The target, an anti-sigma factor antagonist from the Bacteroidota/Chlorobiota group: MQIQTSEHDGVAVLSLAGDAMGGPDGSVLHEELRTLRASGQKDIVVDLEGVERMNSSGLGMLIGALTIVRNAGGDLRLANVHERVTQLLTVTKLLGVFSIHDSVADAAAAFSA

The starting antibody Fv: VH: EVQLVESGGGLIQPGGSLRLSCVVSGFTDFFYFDSWIRQAPGKGLEWVSVILVIGITFYADSVKGRFTISRDSSQNTLYLQMNSLRAEDTAVYYCAREFGDGDAWGQGTLVTVSS VL: DIQMTQSPSPLSASVGDRVTITCQASQDIDGFPNWYQQKPGKAPKLLIHDASKLEAGVPSRFSGSGSGTDFTFTISSLQPEDIATYYCQQDWTFLPTFGGGTKVEIK

Folding the sequences together gives this model.
Amino acid sequence: MQIQTSEHDGVAVLSLAGDAMGGPDGSVLHEELRTLRASGQKDIVVDLEGVERMNSSGLGMLIGALTIVRNAGGDLRLANVHERVTQLLTVTKLLGVFSIHDSVADAAAAFSA
Amino acid sequence: EVQLVESGGGLIQPGGSLRLSCVVSGFTDFFYFDSWIRQAPGKGLEWVSVILVIGITFYADSVKGRFTISRDSSQNTLYLQMNSLRAEDTAVYYCAREFGDGDAWGQGTLVTVSS
Amino acid sequence: DIQMTQSPSPLSASVGDRVTITCQASQDIDGFPNWYQQKPGKAPKLLIHDASKLEAGVPSRFSGSGSGTDFTFTISSLQPEDIATYYCQQDWTFLPTFGGGTKVEIK
Repeated sequence: MQIQTSEHDGVAVLSLAGDAMGGPDGSVLHEELRTLRASGQKDIVVDLEGVERMNSSGLGMLIGALTIVRNAGGDLRLANVHERVTQLLTVTKLLGVFSIHDSVADAAAAFSA
Repeated sequence: EVQLVESGGGLIQPGGSLRLSCVVSGFTDFFYFDSWIRQAPGKGLEWVSVILVIGITFYADSVKGRFTISRDSSQNTLYLQMNSLRAEDTAVYYCAREFGDGDAWGQGTLVTVSS
Repeated sequence: DIQMTQSPSPLSASVGDRVTITCQASQDIDGFPNWYQQKPGKAPKLLIHDASKLEAGVPSRFSGSGSGTDFTFTISSLQPEDIATYYCQQDWTFLPTFGGGTKVEIK
């Protein structure tokens, strides 16, 4: 899994690509979040456009990331969630844990609401 | 170097209760979830319960309503409260933590439920 | 529920043999199986995650492959220290399920 950092209207965007299966990917994600926190970014969009496959470890990784951001006084929103990942969130009854949006733009705008 | 140590196992009669503990050392602030896994003598592995960092829990159908997983988030101690124990709950119980560079398992604690 | 059907259930092989264990999921799982090794009296040890990715320190004689519902675990040249029970595990949801295990013995 690869992570690219960008910005949309002052909101940090982490674009994930590949399979989200946990393991070393969690350490990479944690380090990116530490970098964003050090620069004062509290509002995070995770763009899942490039992620079609995720397991419980990958979902646990995202939940851990959500906790880190919220403990620092920010929030984390999901964008571009594919049907297979939505299915995982549904069967685990975690769909309501995340704020899920159809686009990065919509997710970023939600921080201004 | 994350290490997990289970305790609280022992011999108990059917219908009794036990509380298992798991102390995690070398803890970091970033992990995915914690689990209890059991293995009956001479049998395979069964995931019993999972607790996410946000406190949401999952249970195998065989223990739902009888077992409760919990965690002291500040001290990194995992618990399994086991009530209404049955002979089929006899197993070695492992705790495990899932984190960024893999998982870590304890050495297990034996629970024997017999008359 | 996702069931993992593992075969063969016991397996006898000679030192130096190629050993193959198969695991079939009851449905297409987004999480490829993990493979665990368990020696008597010890906790299970993760060898392979995501069907084919070796954990750090795992010898290169261990490998895994597969996709969809059908997965294999291979020991290219069985060593005496590889006597153990091997489990596949799906981890798509938060209650992972294990295969029934394959006990590998030296004949």

The site combined helical surface, including H30, S56 to I68 and L88 to V97, with loops carrying M21, G23, R53 and N55. The heavy chain (HC) began against the largely nonpolar helical face, while the light chain (LC) reached R53, R84 and S56. Antibody residues are marked HC or LC, unmarked residues are the target's, and numbering runs sequentially along each chain.

All structures and binding changes here were computed, not measured. Each design was built from and compared with the reference, meaning the best design so far.

Predicted affinity following HC D29Y + LC W92Y turned out much lower. LC W92, in CDR-L3, had rested against L88 and V91. The smaller tyrosine kept L88 and the backbone hydrogen bond with S56 but let go of V91, and the salt bridge from LC D50 to R53 disappeared. HC Y29 only grazed R34, offering little in return.

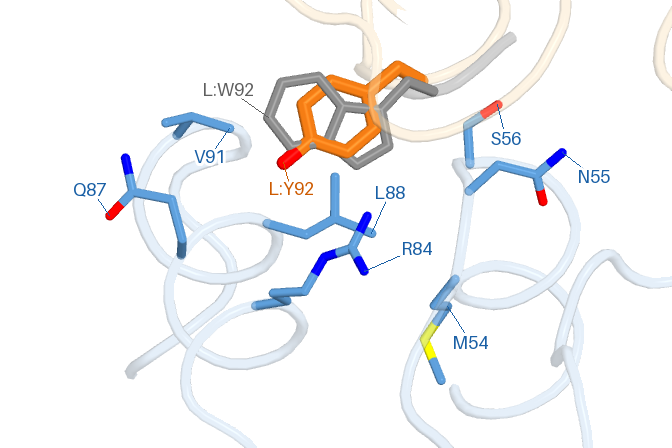
LC W92Y near S56, L88 and V91, with the old side chain in gray, the new one in orange and target residues in blue. These views use one predicted model apiece and draw its polar contacts as dashes; the text counts only contacts that most of the models share.

Versus the reference, HC F30Y + HC I56P was predicted to be a far weaker binder. In CDR-H1, the tyrosine kept H30 and I68 while trading G64 for R34. The proline still touched L94, though its rigid ring may have strained CDR-H2. The light chain lost the R53 salt bridge and a backbone bond with S56, which new bonds to S27 and S57 apparently did not offset.

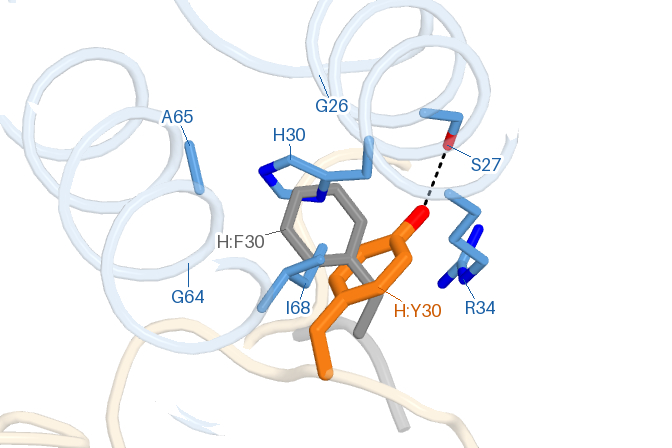
HC F30Y near H30, R34, G64 and I68.

The LC G31T + LC W92Y variant was a drop, modelled as binding worse. The threonine filled space against M21 and N55 that glycine had only skimmed. However, LC Y92 again missed V91, and the R53 salt bridge again vanished. The repetition cast suspicion on the tyrosine without isolating it.

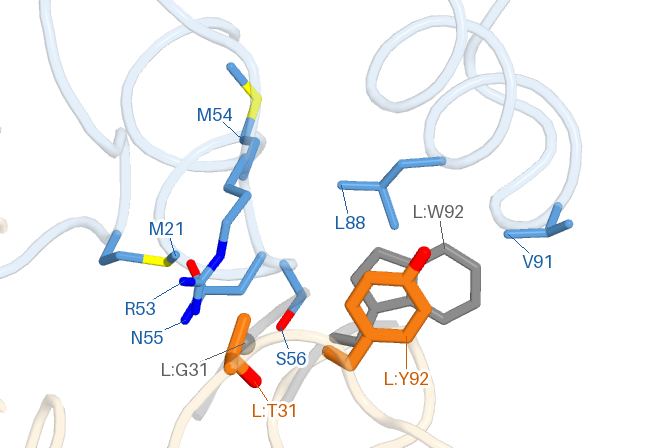
LC W92Y and LC G31T near M21, N55, L88 and V91.

According to the model, HC F30T + HC L52F + LC D50S decreased binding. The short HC T30 hydrogen-bonded to R34 but gave up the ring's contact with G64 and I68. HC F52 touched L94, as the leucine had, while neutral LC S50 could no longer form a salt bridge with R53. The whole antibody also shifted, blurring each edit's role.

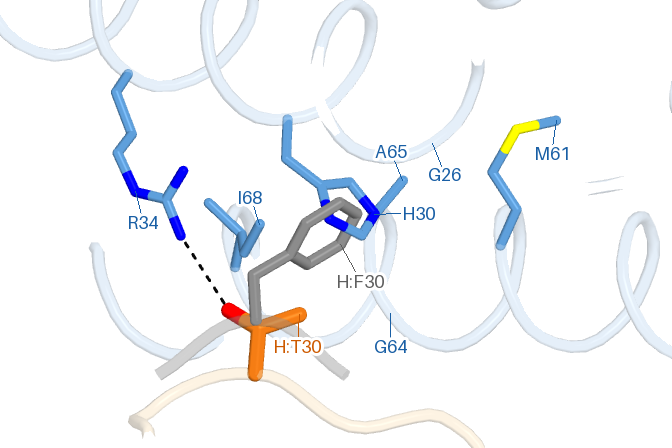
HC F30T near H30, R34, G64 and I68.

Variant HC F30M + HC Y32F + HC I54T showed a large predicted loss in affinity. HC Y32 had lain over G26, S57, G60 and M61, hydrogen-bonding to the G26 backbone. Phenylalanine lacks the hydroxyl for that bond and, in a shifted pose, settled on L59 and G60. HC M30 moved to I63 and T67, while the more polar HC T54 left I63 and V97 for L94 and the T92 backbone.

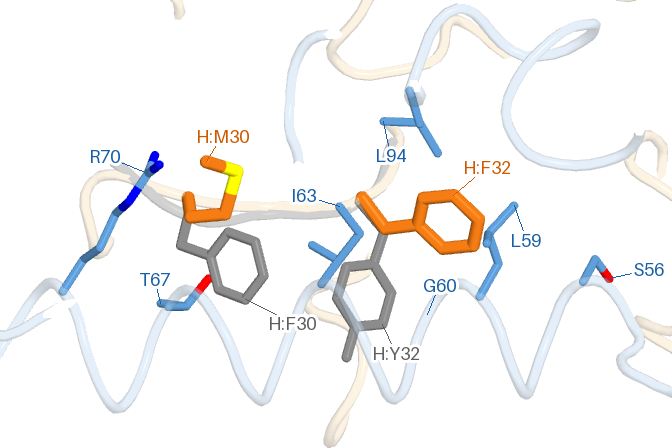
HC Y32F and HC F30M near L59, G60, I63 and T67, with the old binder laid onto the new pose.

With HC F30L + HC Y32R + HC E98G, computed affinity came out lower. HC L30 retained only H30, and HC R32 merely brushed G23. Glycines leave a helix surface open to a flat ring, and a flexible, charged arginine was probably a poor substitute. HC G98 gave up only a faint touch on S57.

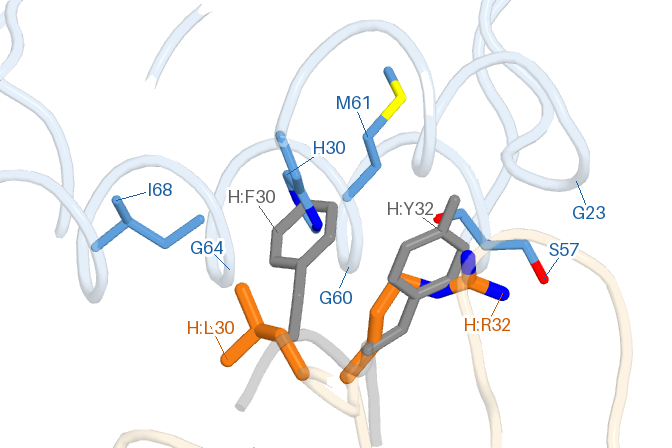
HC Y32R and HC F30L near G23, H30, G60 and M61.

Against the reference, LC D30Q + LC D91L + LC W92H was expected to bind far more weakly. Neutralizing LC D30 removed its salt bridge with R84, and its hold on R53 went too. LC L91 could not repeat the aspartate's hydrogen bond to N55, and LC H92 kept only L88. Much of the light chain's polar network was lost at once.

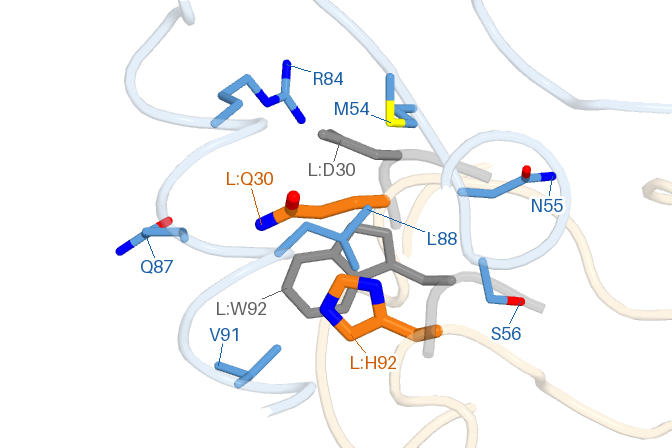
LC D30Q and LC W92H near S56, R84, L88 and V91.

HC Y32M + HC F58S was a drop, with far worse predicted binding. The edits removed the ring over G60 and M61 and the CDR-H2 ring against T92. The model could not place this antibody with confidence, so its new contacts could not be interpreted.

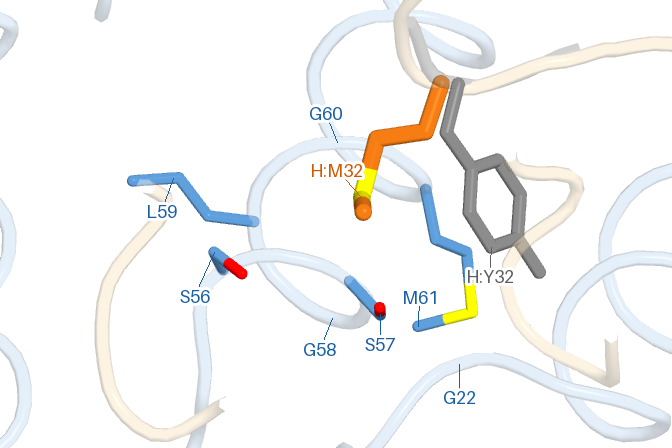
HC Y32M near S57, G60 and M61, with the variant laid onto the earlier design's pose.

In the model, HC D29Y + HC F30Y + HC F99S increased binding, and this design became the reference. HC Y29 made no lasting contact, HC Y30 kept H30 and I68, and HC S99 skimmed G23 just as the phenylalanine had. The clearest gain came from unedited HC E98, which now sat against S57 and hydrogen-bonded to it. Shrinking its neighbor may have let CDR-H3 settle, though no design tested that alone. Both tyrosine edits had appeared in losing designs, a reminder that an edit cannot be judged apart from its company.

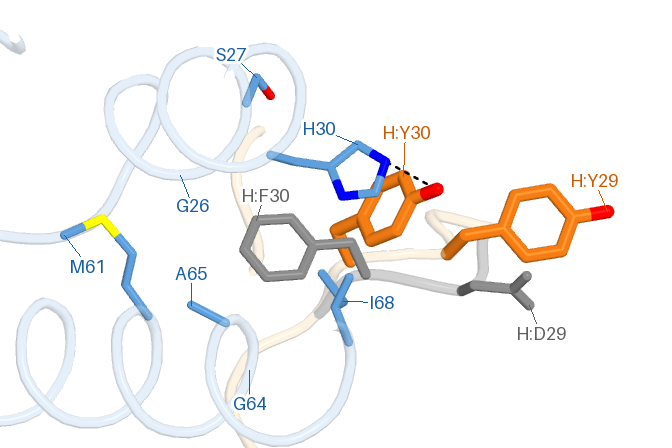
HC F30Y and HC D29Y near H30, G64 and I68.

Variant HC L52W + LC D30E brought a steep loss in predicted affinity. The tryptophan reached beyond L94 to L59, G60 and I63, yet the HC E98 bond to S57 and the LC W92 backbone bond with S56 both broke. Its bulk may have pushed those partners apart. The longer LC E30 kept the R84 salt bridge but lost R53.

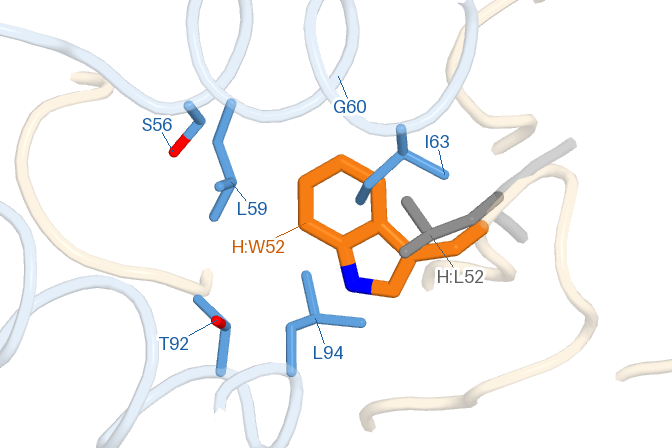
HC L52W near L59, G60, I63 and L94.

Modelled affinity after HC Y30F + HC E98S + LC W92Y was much lower. The restored phenylalanine actually touched more of the target, adding G26 and G64. But HC S98 was apparently too short to reach S57, LC Y92 once more missed V91, and HC Y32 lost G22, G60 and the bond to the G23 backbone that it made in the reference.

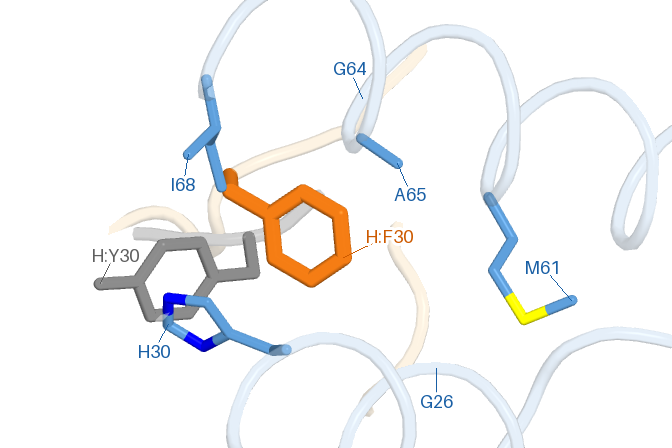
HC Y30F near G26, H30, G64 and I68.

Compared with the reference, HC Y32H + HC G100D + LC F94D was predicted to be much weaker. The histidine stayed on G60 and M61 without the tyrosine's bonds to the G23 and G26 backbones. LC F94 had nestled among S56, L59, T92 and L94, whereas aspartate, ill suited to leucine neighbors, kept only T92. HC D100 gained a hydrogen bond to H30, evidently too little to compensate.

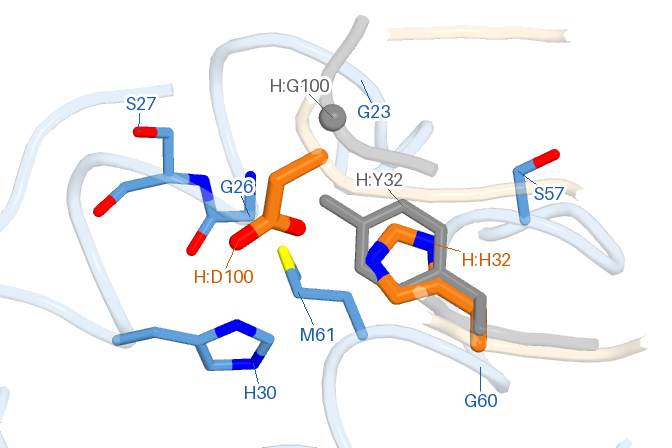
HC Y32H and HC G100D near G23, G26, H30 and G60.

HC Y30W + LC D30S gave no real gain or loss in predicted binding, so the reference stayed. The tryptophan spread onto G26, L29, M61, G64 and A65 while keeping H30 and I68. The serine preserved the backbone bond to R53 and replaced the R84 salt bridge with a hydrogen bond. Either both edits were tolerated or their effects cancelled.

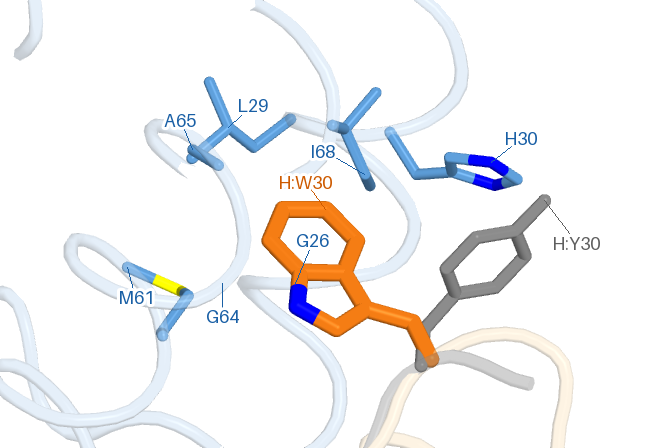
HC Y30W near L29, H30, M61 and I68.

According to the model, HC V53L + HC G100Q left binding essentially unaffected, and neither edit was kept. Both positions lay at the fringe before and after, with the leucine grazing G64 and T67 and the glutamine grazing G23, P24 and S27.

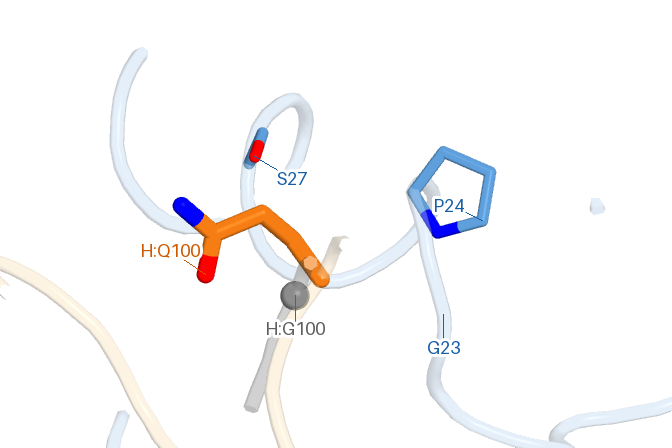
HC G100Q near G23, P24 and S27.

Variant HC F58Y + LC T93I produced a predicted gain in affinity and became the reference. The tyrosine kept the ring against T92 and added a hydrogen bond to that residue's backbone. LC T93 had only hovered near L88, V91 and T92, while the larger, nonpolar isoleucine pressed against them. Both edits plausibly helped, each improving on an existing fit.

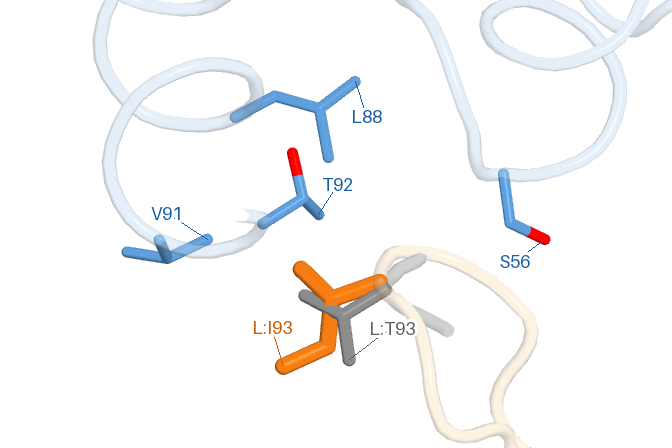
LC T93I near L88, V91 and T92.

Predicted affinity following HC V53Q + HC I56Y fell. The glutamine remained peripheral, and the tyrosine added V97 to the L94 contact. Meanwhile, HC Y32 lost G22, G26 and its bond to G23, suggesting that extra bulk in CDR-H2 had disturbed the neighboring loop.

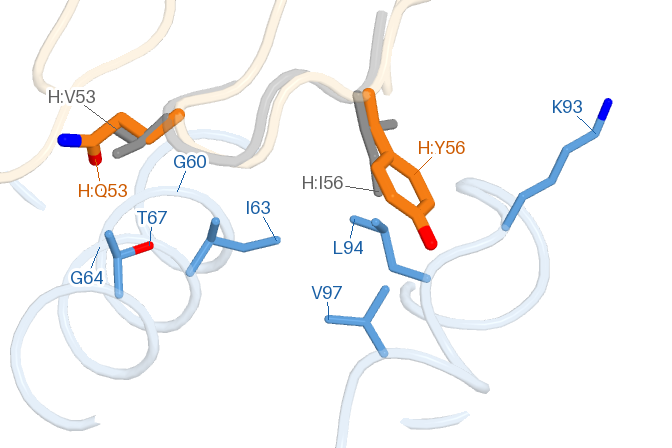
HC I56Y and HC V53Q near G64, L94 and V97.

Versus the reference, HC Y30R + LC D91Y was the weaker binder in the model. The arginine lost I68 and brought a positive charge close to R34, a likely repulsion. LC Y91 lay along N55, S56 and S57 but lacked the aspartate's hydrogen bond to N55. LC D50 took up a bond to N55 instead and lost its salt bridge with R53.

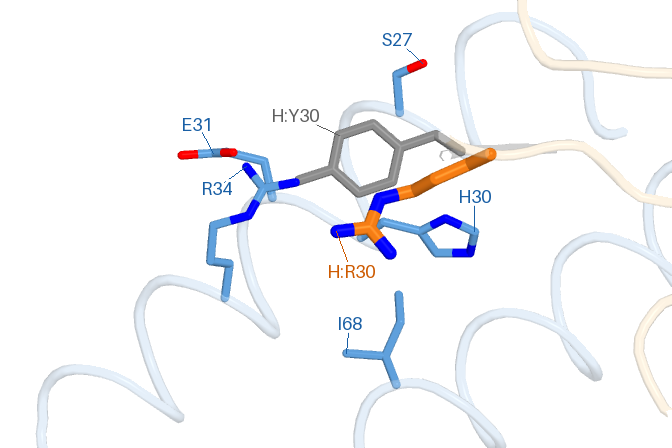
HC Y30R near H30, R34 and I68.

The best design overall carried HC D29Y + HC F30Y + HC F58Y + HC F99S + LC T93I. It was predicted to bind far better than the start, with a confidently modelled interface.

Its sequence: VH: EVQLVESGGGLIQPGGSLRLSCVVSGFTYYFYFDSWIRQAPGKGLEWVSVILVIGITYYADSVKGRFTISRDSSQNTLYLQMNSLRAEDTAVYYCARESGDGDAWGQGTLVTVSS VL: DIQMTQSPSPLSASVGDRVTITCQASQDIDGFPNWYQQKPGKAPKLLIHDASKLEAGVPSRFSGSGSGTDFTFTISSLQPEDIATYYCQQDWIFLPTFGGGTKVEIK

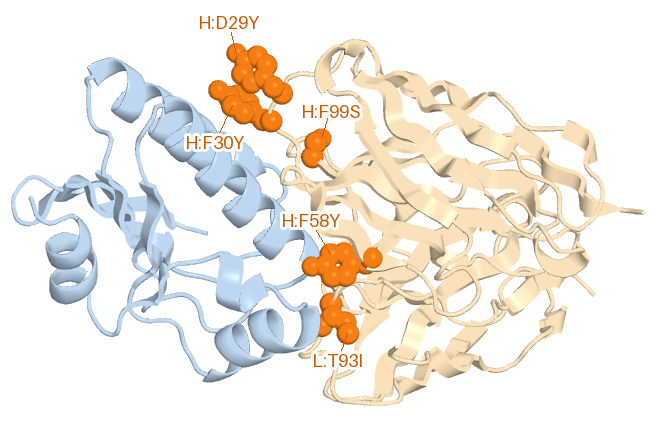
The whole final complex, with the target in pale blue, the antibody in pale orange and side chains that differ from the start as orange spheres.

For this target, the predictions favored aromatic rings on the helical face: one at HC 30 against H30 and I68, and tyrosine at HC 32, covering G60 and M61 while bonding to the backbone around G23. They favored medium-sized aliphatic residues at HC 52, 54 and 56 for the I63, L94 and V97 patch, and tyrosine at HC 58 for T92. Tryptophan, isoleucine and phenylalanine at LC 92, 93 and 94 suited the surface formed by L59, L88, V91 and T92.

The preferred polar partners were HC E98 for S57, LC D91 for N55 and S56, LC D50 for R53, and a short side chain at LC 30 serving both R53 and R84. Since edits always came in groups, these preferences are inferences. The predictions argued against positive charge near R34, acid beside L59 and L94, smaller rings at LC 92, and added bulk that gained contact at the expense of the bonds around G23, S56 and S57.